# Substitutions in a minibinder against a Rhodobacterales metal-binding protein

The starting design is a 69-residue minibinder that rests its second and third helices, and the loop between them, against a metal-binding protein from Rhodobacterales. All structures here are modeled, so every effect on binding is a prediction rather than a measurement.

Target: MTHRIVVCSTCEGTDGKGFAARLRVALSERRMEFTVQDHDCMSNCARPLSVAFSAPGKATYLFGDIDPAGDLEDTLAFAALYAECADGWIEDARPAGRLRQCLIGRVPG

Starting design: SMEEVLQRFIAAAKEAAKKAKSKKEVRERAVEIRGKAIDDNPEWTDDDVIPFRAMASAEAEKIVEEYFN

On binder helix 2, Arg34 forms a salt bridge with target Asp65, while Ile38 and Asp39 meet target Gln101. The loop backbone hydrogen-bonds to target Arg94 and Arg100. On helix 3, Asp46 and Asp47 pair with target Arg100 and Arg106, and Ile50 lies against target Leu103.

Each heading gives binder substitutions made in the parent sequence, meaning the best design so far.

## Arg53 to Asn

Arg53 pairs with target Asp65 and contacts target Cys102 and Ile104, but sits near the target's positive Arg47. The substitution ranks better and enters the parent sequence. Asn53 hydrogen-bonds to the target backbone at Gln101 and Leu103. A short, neutral amide probably suits these backbone groups while avoiding repulsion.

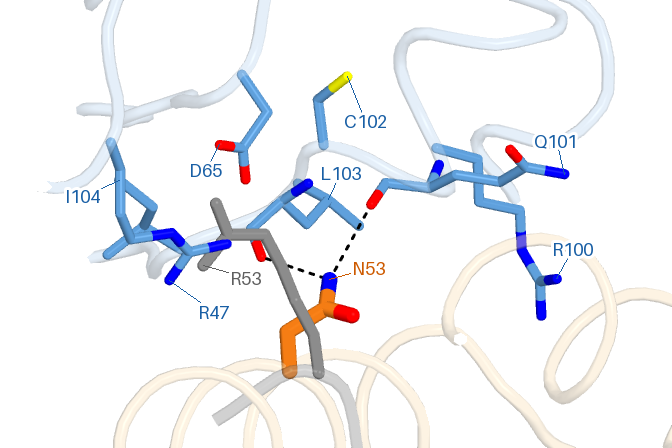
Arg53 to Asn, with the old side chain gray, the new one orange, and target residues including Asp65, Gln101 and Leu103 blue. Each close-up shows one of several predicted models, with close polar atoms joined by dashes; the text follows the consensus of the predictions, so the two can differ.

## Gly35 to Asp, Ser57 to Thr, Glu61 to Ser

Gly35 and Glu61 graze target Gln101 and Ala46, respectively, and Ser57 hydrogen-bonds to target Arg47. This design ranks worse. Asp35 gains a salt bridge with target Arg98 and Thr57 keeps the hydrogen bond, but Ile50 loses target Arg106. No single cause can be isolated.

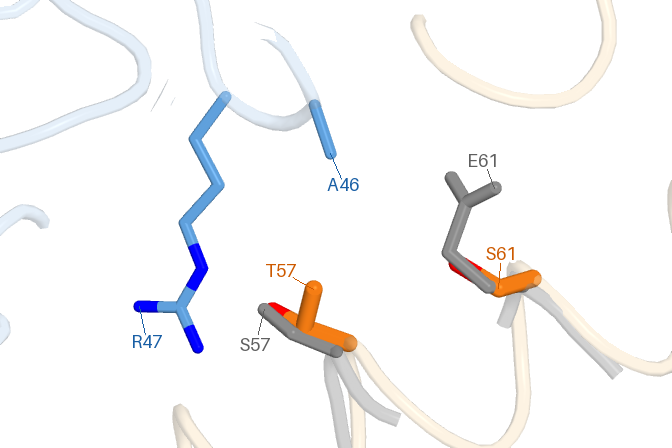
Ser57 to Thr and Glu61 to Ser beside target Ala46 and Arg47.

## Ile38 to Pro, Asp47 to Glu, Glu61 to Asn

Ile38 rests on target Gln101, Asp47 pairs with target Arg106, and Glu61 skims target Ala46. Binding is predicted to weaken. Glu47 preserves the salt bridge, but binder Asp39 and Pro42 lose their hydrogen bonds to the target. Proline may distort the end of helix 2.

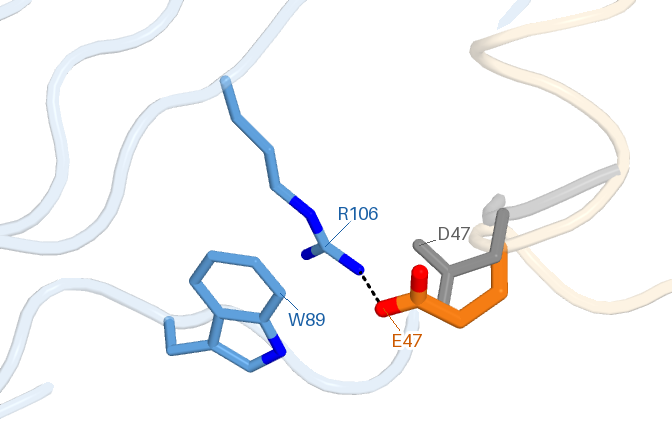
Asp47 to Glu with target Trp89 and Arg106.

## Val31 to Ile, Ile50 to Met, Asn53 to Arg

Val31 touches target Asp65, Ile50 spans target Leu103, Gly105 and Arg106, and Asn53 bonds to the target backbone. The combination ranks far worse. Met50 contacts only target Leu103, and Arg53 regains its salt bridge but lacks the backbone bond to that leucine. Both changes plausibly loosen helix 3's fit.

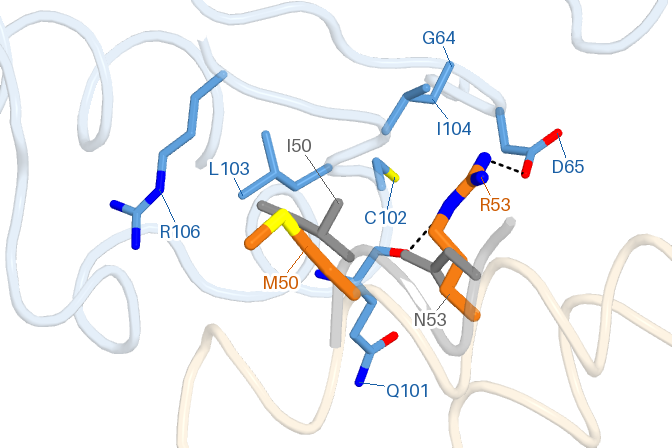
Asn53 to Arg and Ile50 to Met near target Asp65, Gln101 and Leu103.

## Arg27 to Leu, Gly35 to Ser, Ser57 to Asp

Arg27 and Gly35 lightly touch target Ala46 and Gln101, while Ser57 bonds to target Arg47. These substitutions are predicted to weaken binding. Asp57 forms a salt bridge with that arginine but also approaches target Asp65, where repulsion may offset the gain. Binder Arg34 loses its bond to the target backbone too.

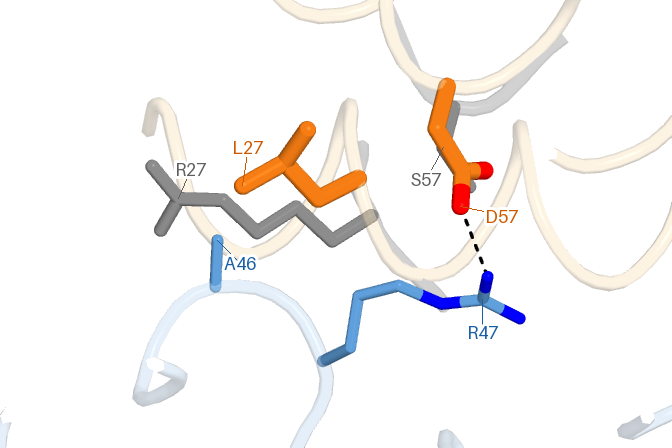
Ser57 to Asp and Arg27 to Leu with target Ala46 and Arg47.

## Lys24 to Arg, Gly35 to Ala, Ile50 to Thr

Lys24 and Gly35 only brush target Gly13 and Gln101, whereas Ile50 sits against target Leu103 and the following strand. The design ranks far worse, and the binder cannot be placed reliably. A smaller, polar threonine beside the leucine is one possible cause.

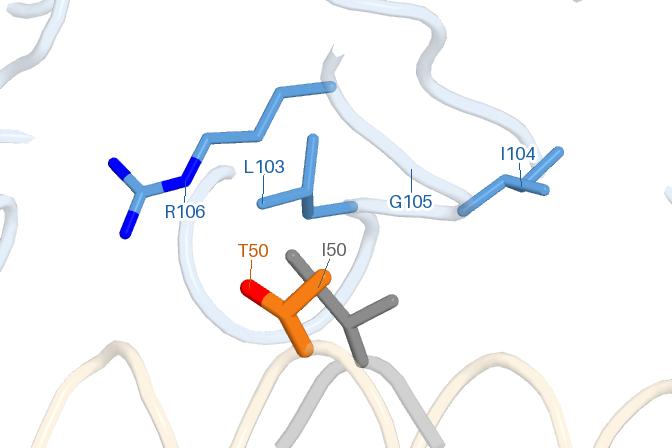
Ile50 to Thr with target Leu103 through Arg106.

## Val31 to Ala, Ile50 to Val, Ser57 to Asp

The original residues contact target Asp65, the target stretch from Leu103, and target Arg47, respectively. Predicted binding weakens sharply, with no dependable arrangement of the complex. Trimming two hydrophobic side chains may remove too much packing, although Asp57 could contribute.

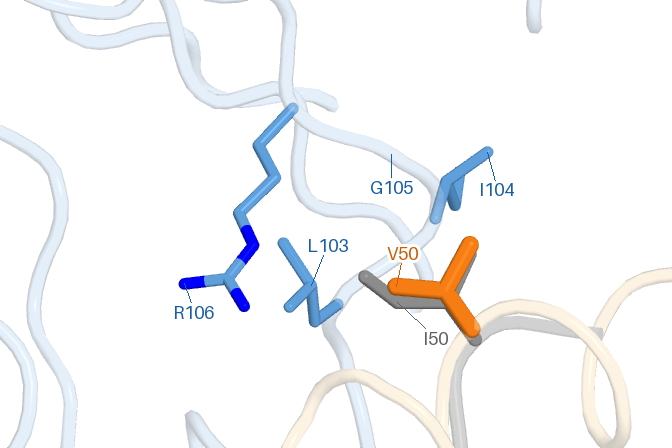
Ile50 to Val beside target Leu103 through Arg106.

## Lys24 to Arg, Pro42 to Tyr, Ile50 to Ala

Lys24 grazes target Gly13, Pro42's backbone bonds to target Arg94, and Ile50 covers target Leu103. This set ranks far worse and leaves the binding mode uncertain. Alanine removes most of the side chain at 50, a likely cost, but replacing proline could also alter the loop.

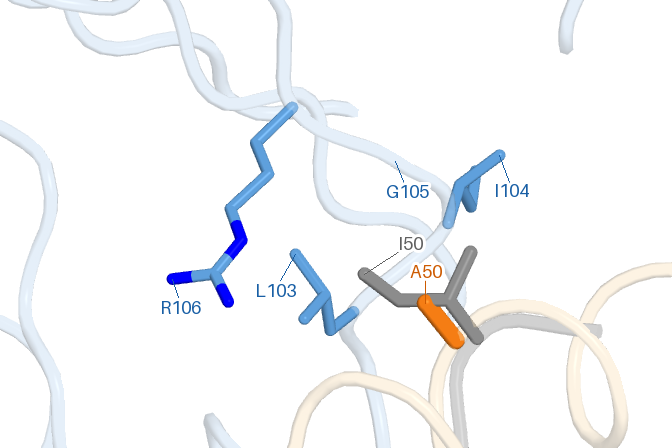
Ile50 to Ala with target Leu103 through Arg106.

## Ile38 to Met, Asp39 to Glu, Asn53 to His

All three original residues contact target Gln101, and Asn53 also bonds to target Leu103. The result ranks worse. Met38 and Glu39 keep their partner, while His53 trades the Gln101 backbone bond for one to target Asp65. Binder Ser57 loses its hydrogen bond, perhaps because the bulkier ring shifts helix 3.

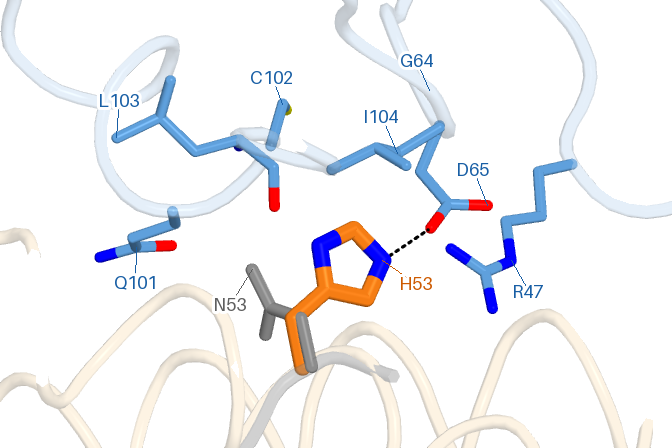
Asn53 to His near target Asp65 and Gln101 through Ile104.

## Gly35 to Glu, Ile38 to Gly, Ile50 to Val

Gly35 brushes target Gln101, Ile38 leans on it, and Ile50 meets target Leu103. Weaker binding is predicted. Glu35 pairs with target Arg98 and Val50 still reaches the leucine, but Gly38 makes no lasting contact. Lost packing and glycine's flexibility may outweigh the new salt bridge.

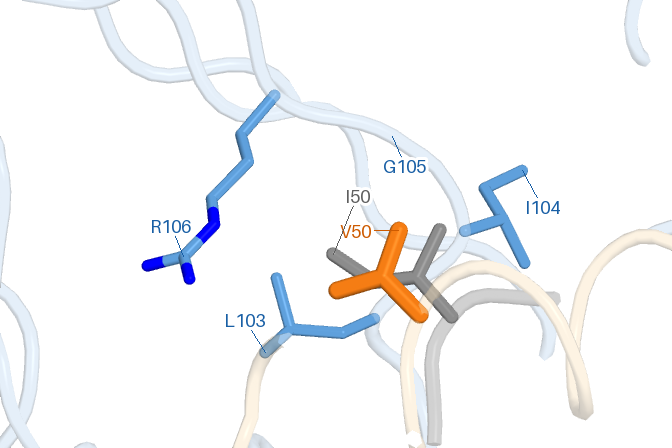
Ile50 to Val alongside target Leu103 through Arg106.

## Val31 to Ile, Glu32 to Gln, Ser57 to Val

Val31 lies against target Asp65, Glu32 has no regular target partner, and Ser57 hydrogen-bonds to target Arg47. The design ranks better and becomes the parent sequence. Ile31 and Val57 pack against the same partners, while Gln32 stays off the target. Extra nonpolar surface may compensate for the lost hydrogen bond, though the three effects cannot be separated.

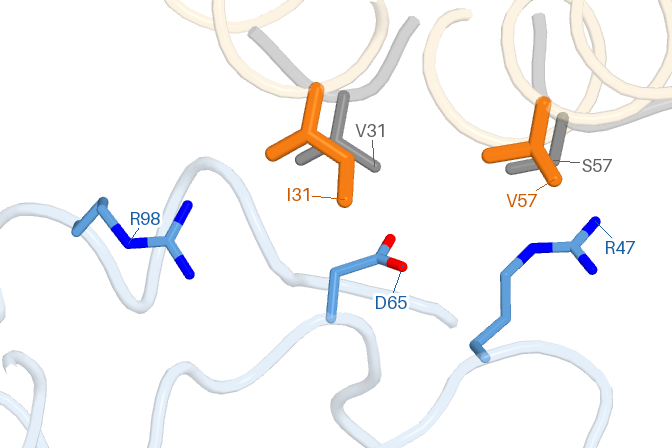
Val31 to Ile and Ser57 to Val with target Arg47, Asp65 and Arg98.

## Ile31 to Leu, Asp39 to Gln, Val49 to Thr

Ile31 contacts target Asp65, Asp39 bonds to target Gln101, and Val49 just reaches target Arg100. Together the substitutions rank far worse. No trustworthy complex emerges, so contacts cannot explain why such modest changes cost so much.

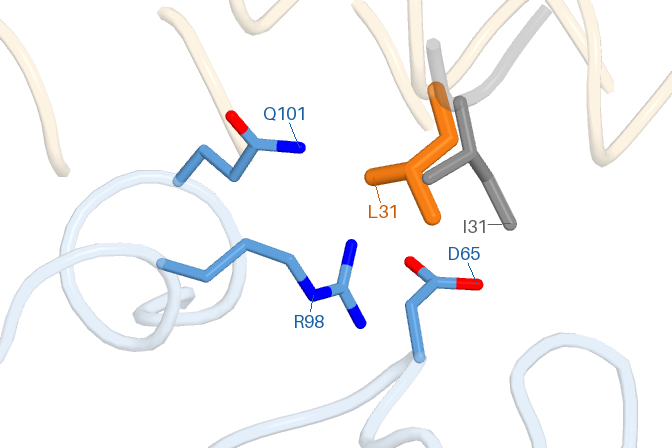
Ile31 to Leu with target Asp65, Arg98 and Gln101.

## Ala37 to Ser, Trp44 to Tyr, Pro51 to Val

Ala37 and Pro51 lack persistent target contacts, and Trp44 bonds through its backbone to target Arg94 and Arg100. Binding is predicted to strengthen, and all three substitutions join the parent sequence. Tyr44 keeps those bonds, while binder Val49 and Ile50 gain packing on target Arg100 and Ile104, respectively. Removing proline may let helix 3 settle better, but that change is not tested alone.

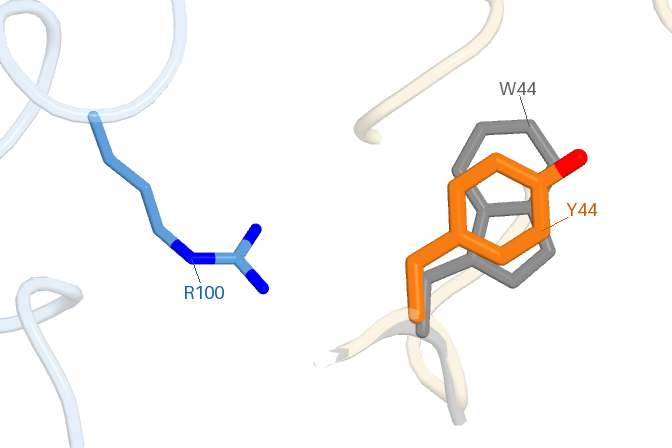
Trp44 to Tyr beside target Arg100.

## Val49 to Leu

Val49 now rests against target Arg100. With leucine, the design ranks worse. That contact survives, and binder Asp46 adds packing on the same arginine, so the contacts offer no clear explanation.

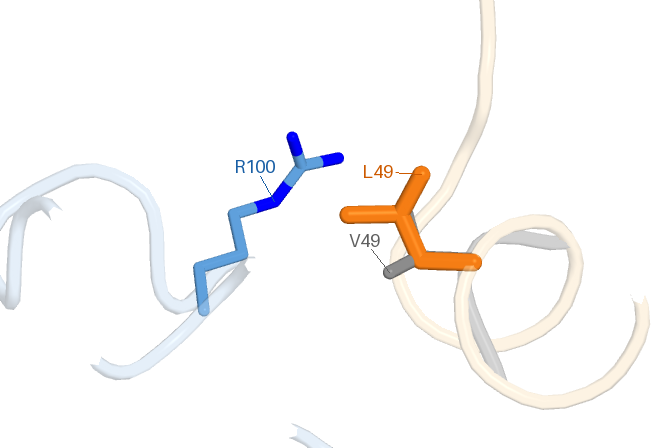
Val49 to Leu beside target Arg100.

## Arg34 to Glu

Arg34 pairs with target Asp65 and bonds to the target's Gln101 backbone, while lying near target Arg47. Reversing the charge is predicted to weaken binding greatly. Glu34 pairs with that arginine but faces the aspartate's negative charge, and both it and binder Asp39 lack the earlier bonds to Gln101. The original network appears more valuable than relief from repulsion.

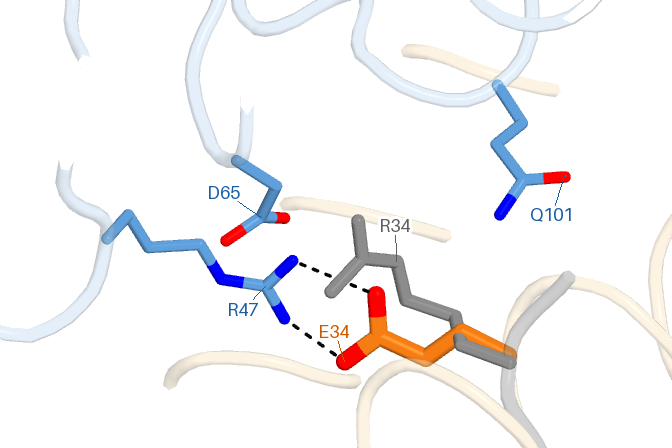
Arg34 to Glu among target Arg47, Asp65 and Gln101.

## Arg29 to Leu

Arg29, on helix 2, has no stable contact with the target. The ranking is essentially unchanged, and the parent sequence keeps arginine. Leu29 finds no partner either, consistent with a position outside the interface.

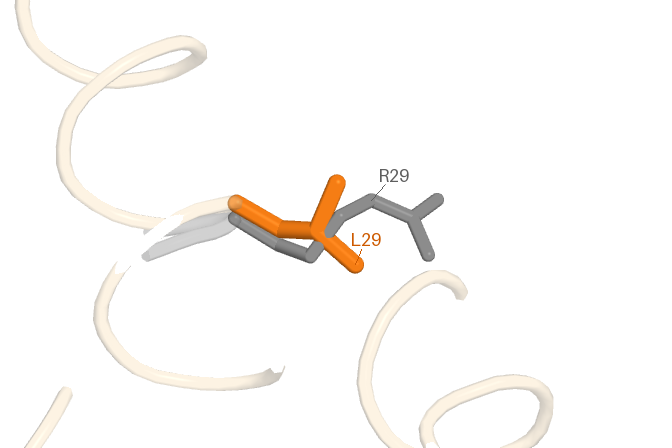
Arg29 to Leu, with no target residue near enough to draw.

## Ile38 to Asn

Ile38 presses against target Gln101. Asparagine here ranks far worse. It hardly reaches the glutamine, and binder Asn53 loses its bond to the target's Leu103 backbone. Hydrophobic bulk at 38 seems to support the fit of both helices.

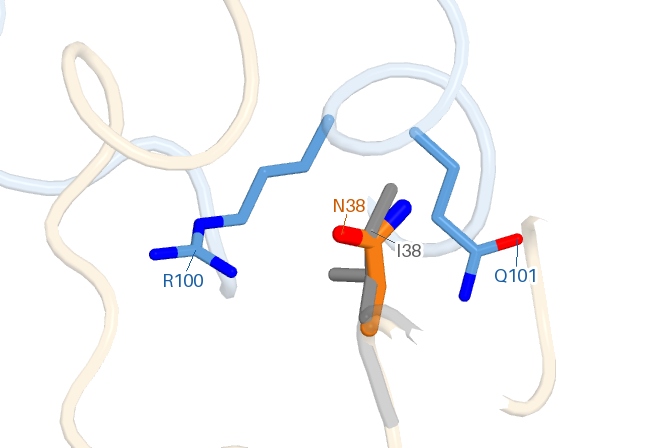
Ile38 to Asn with target Arg100 and Gln101.

## Asp46 to Tyr

Asp46 pairs with target Arg100, bonds to the target's Ala93 backbone, and touches target Leu103 and the like-charged Asp92. Predicted binding is much weaker with tyrosine, and the binder's placement becomes uncertain. The neutral ring cannot form the salt bridge and may be too large for the site.

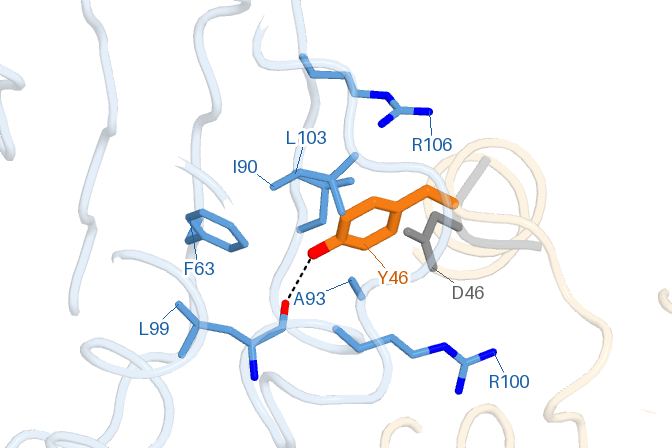
Asp46 to Tyr with target residues including Ala93, Arg100 and Leu103.

## The best design and what this target wants

The best design ranks far better than the start. It carries Val31 to Ile, Glu32 to Gln, Ala37 to Ser, Trp44 to Tyr, Pro51 to Val, Arg53 to Asn and Ser57 to Val.

Final design: SMEEVLQRFIAAAKEAAKKAKSKKEVRERAIQIRGKSIDDNPEYTDDDVIVFNAMAVAEAEKIVEEYFN

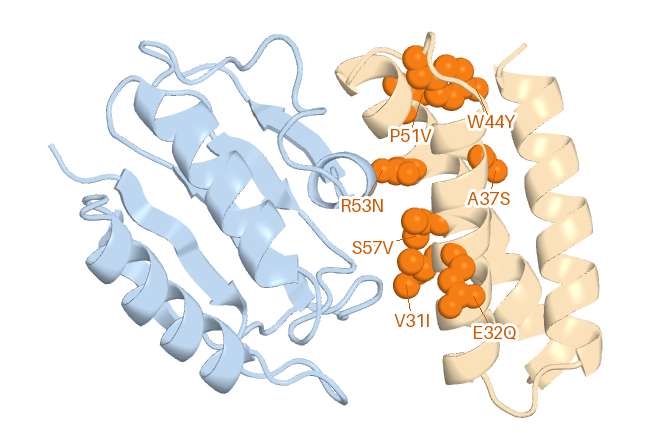
The final complex, with the target pale blue, the binder pale orange, and side chains that differ from the start as orange spheres.

The predictions favor a binder organized around target Arg100 through Arg106 and the nearby target Asp65. Single substitutions give the clearest evidence: positive Arg34 for target Asp65, hydrophobic Ile38 against target Gln101, small acidic Asp46 for target Arg100, and neutral Asn53 for the target backbone. At binder position 49, valine is preferred to leucine.

Grouped substitutions suggest, less firmly, keeping Ile50 against target Leu103, using beta-branched hydrophobic residues at binder positions 31 and 57, and leaving proline out of the contacting helices.

The predictions argue against reversing the charge at binder position 34, losing hydrophobic bulk at 38, or placing a large ring at 46. They also counsel caution about adding acids to reach target Arg47 or Arg98, since every design that gains such a salt bridge ranks below its parent sequence.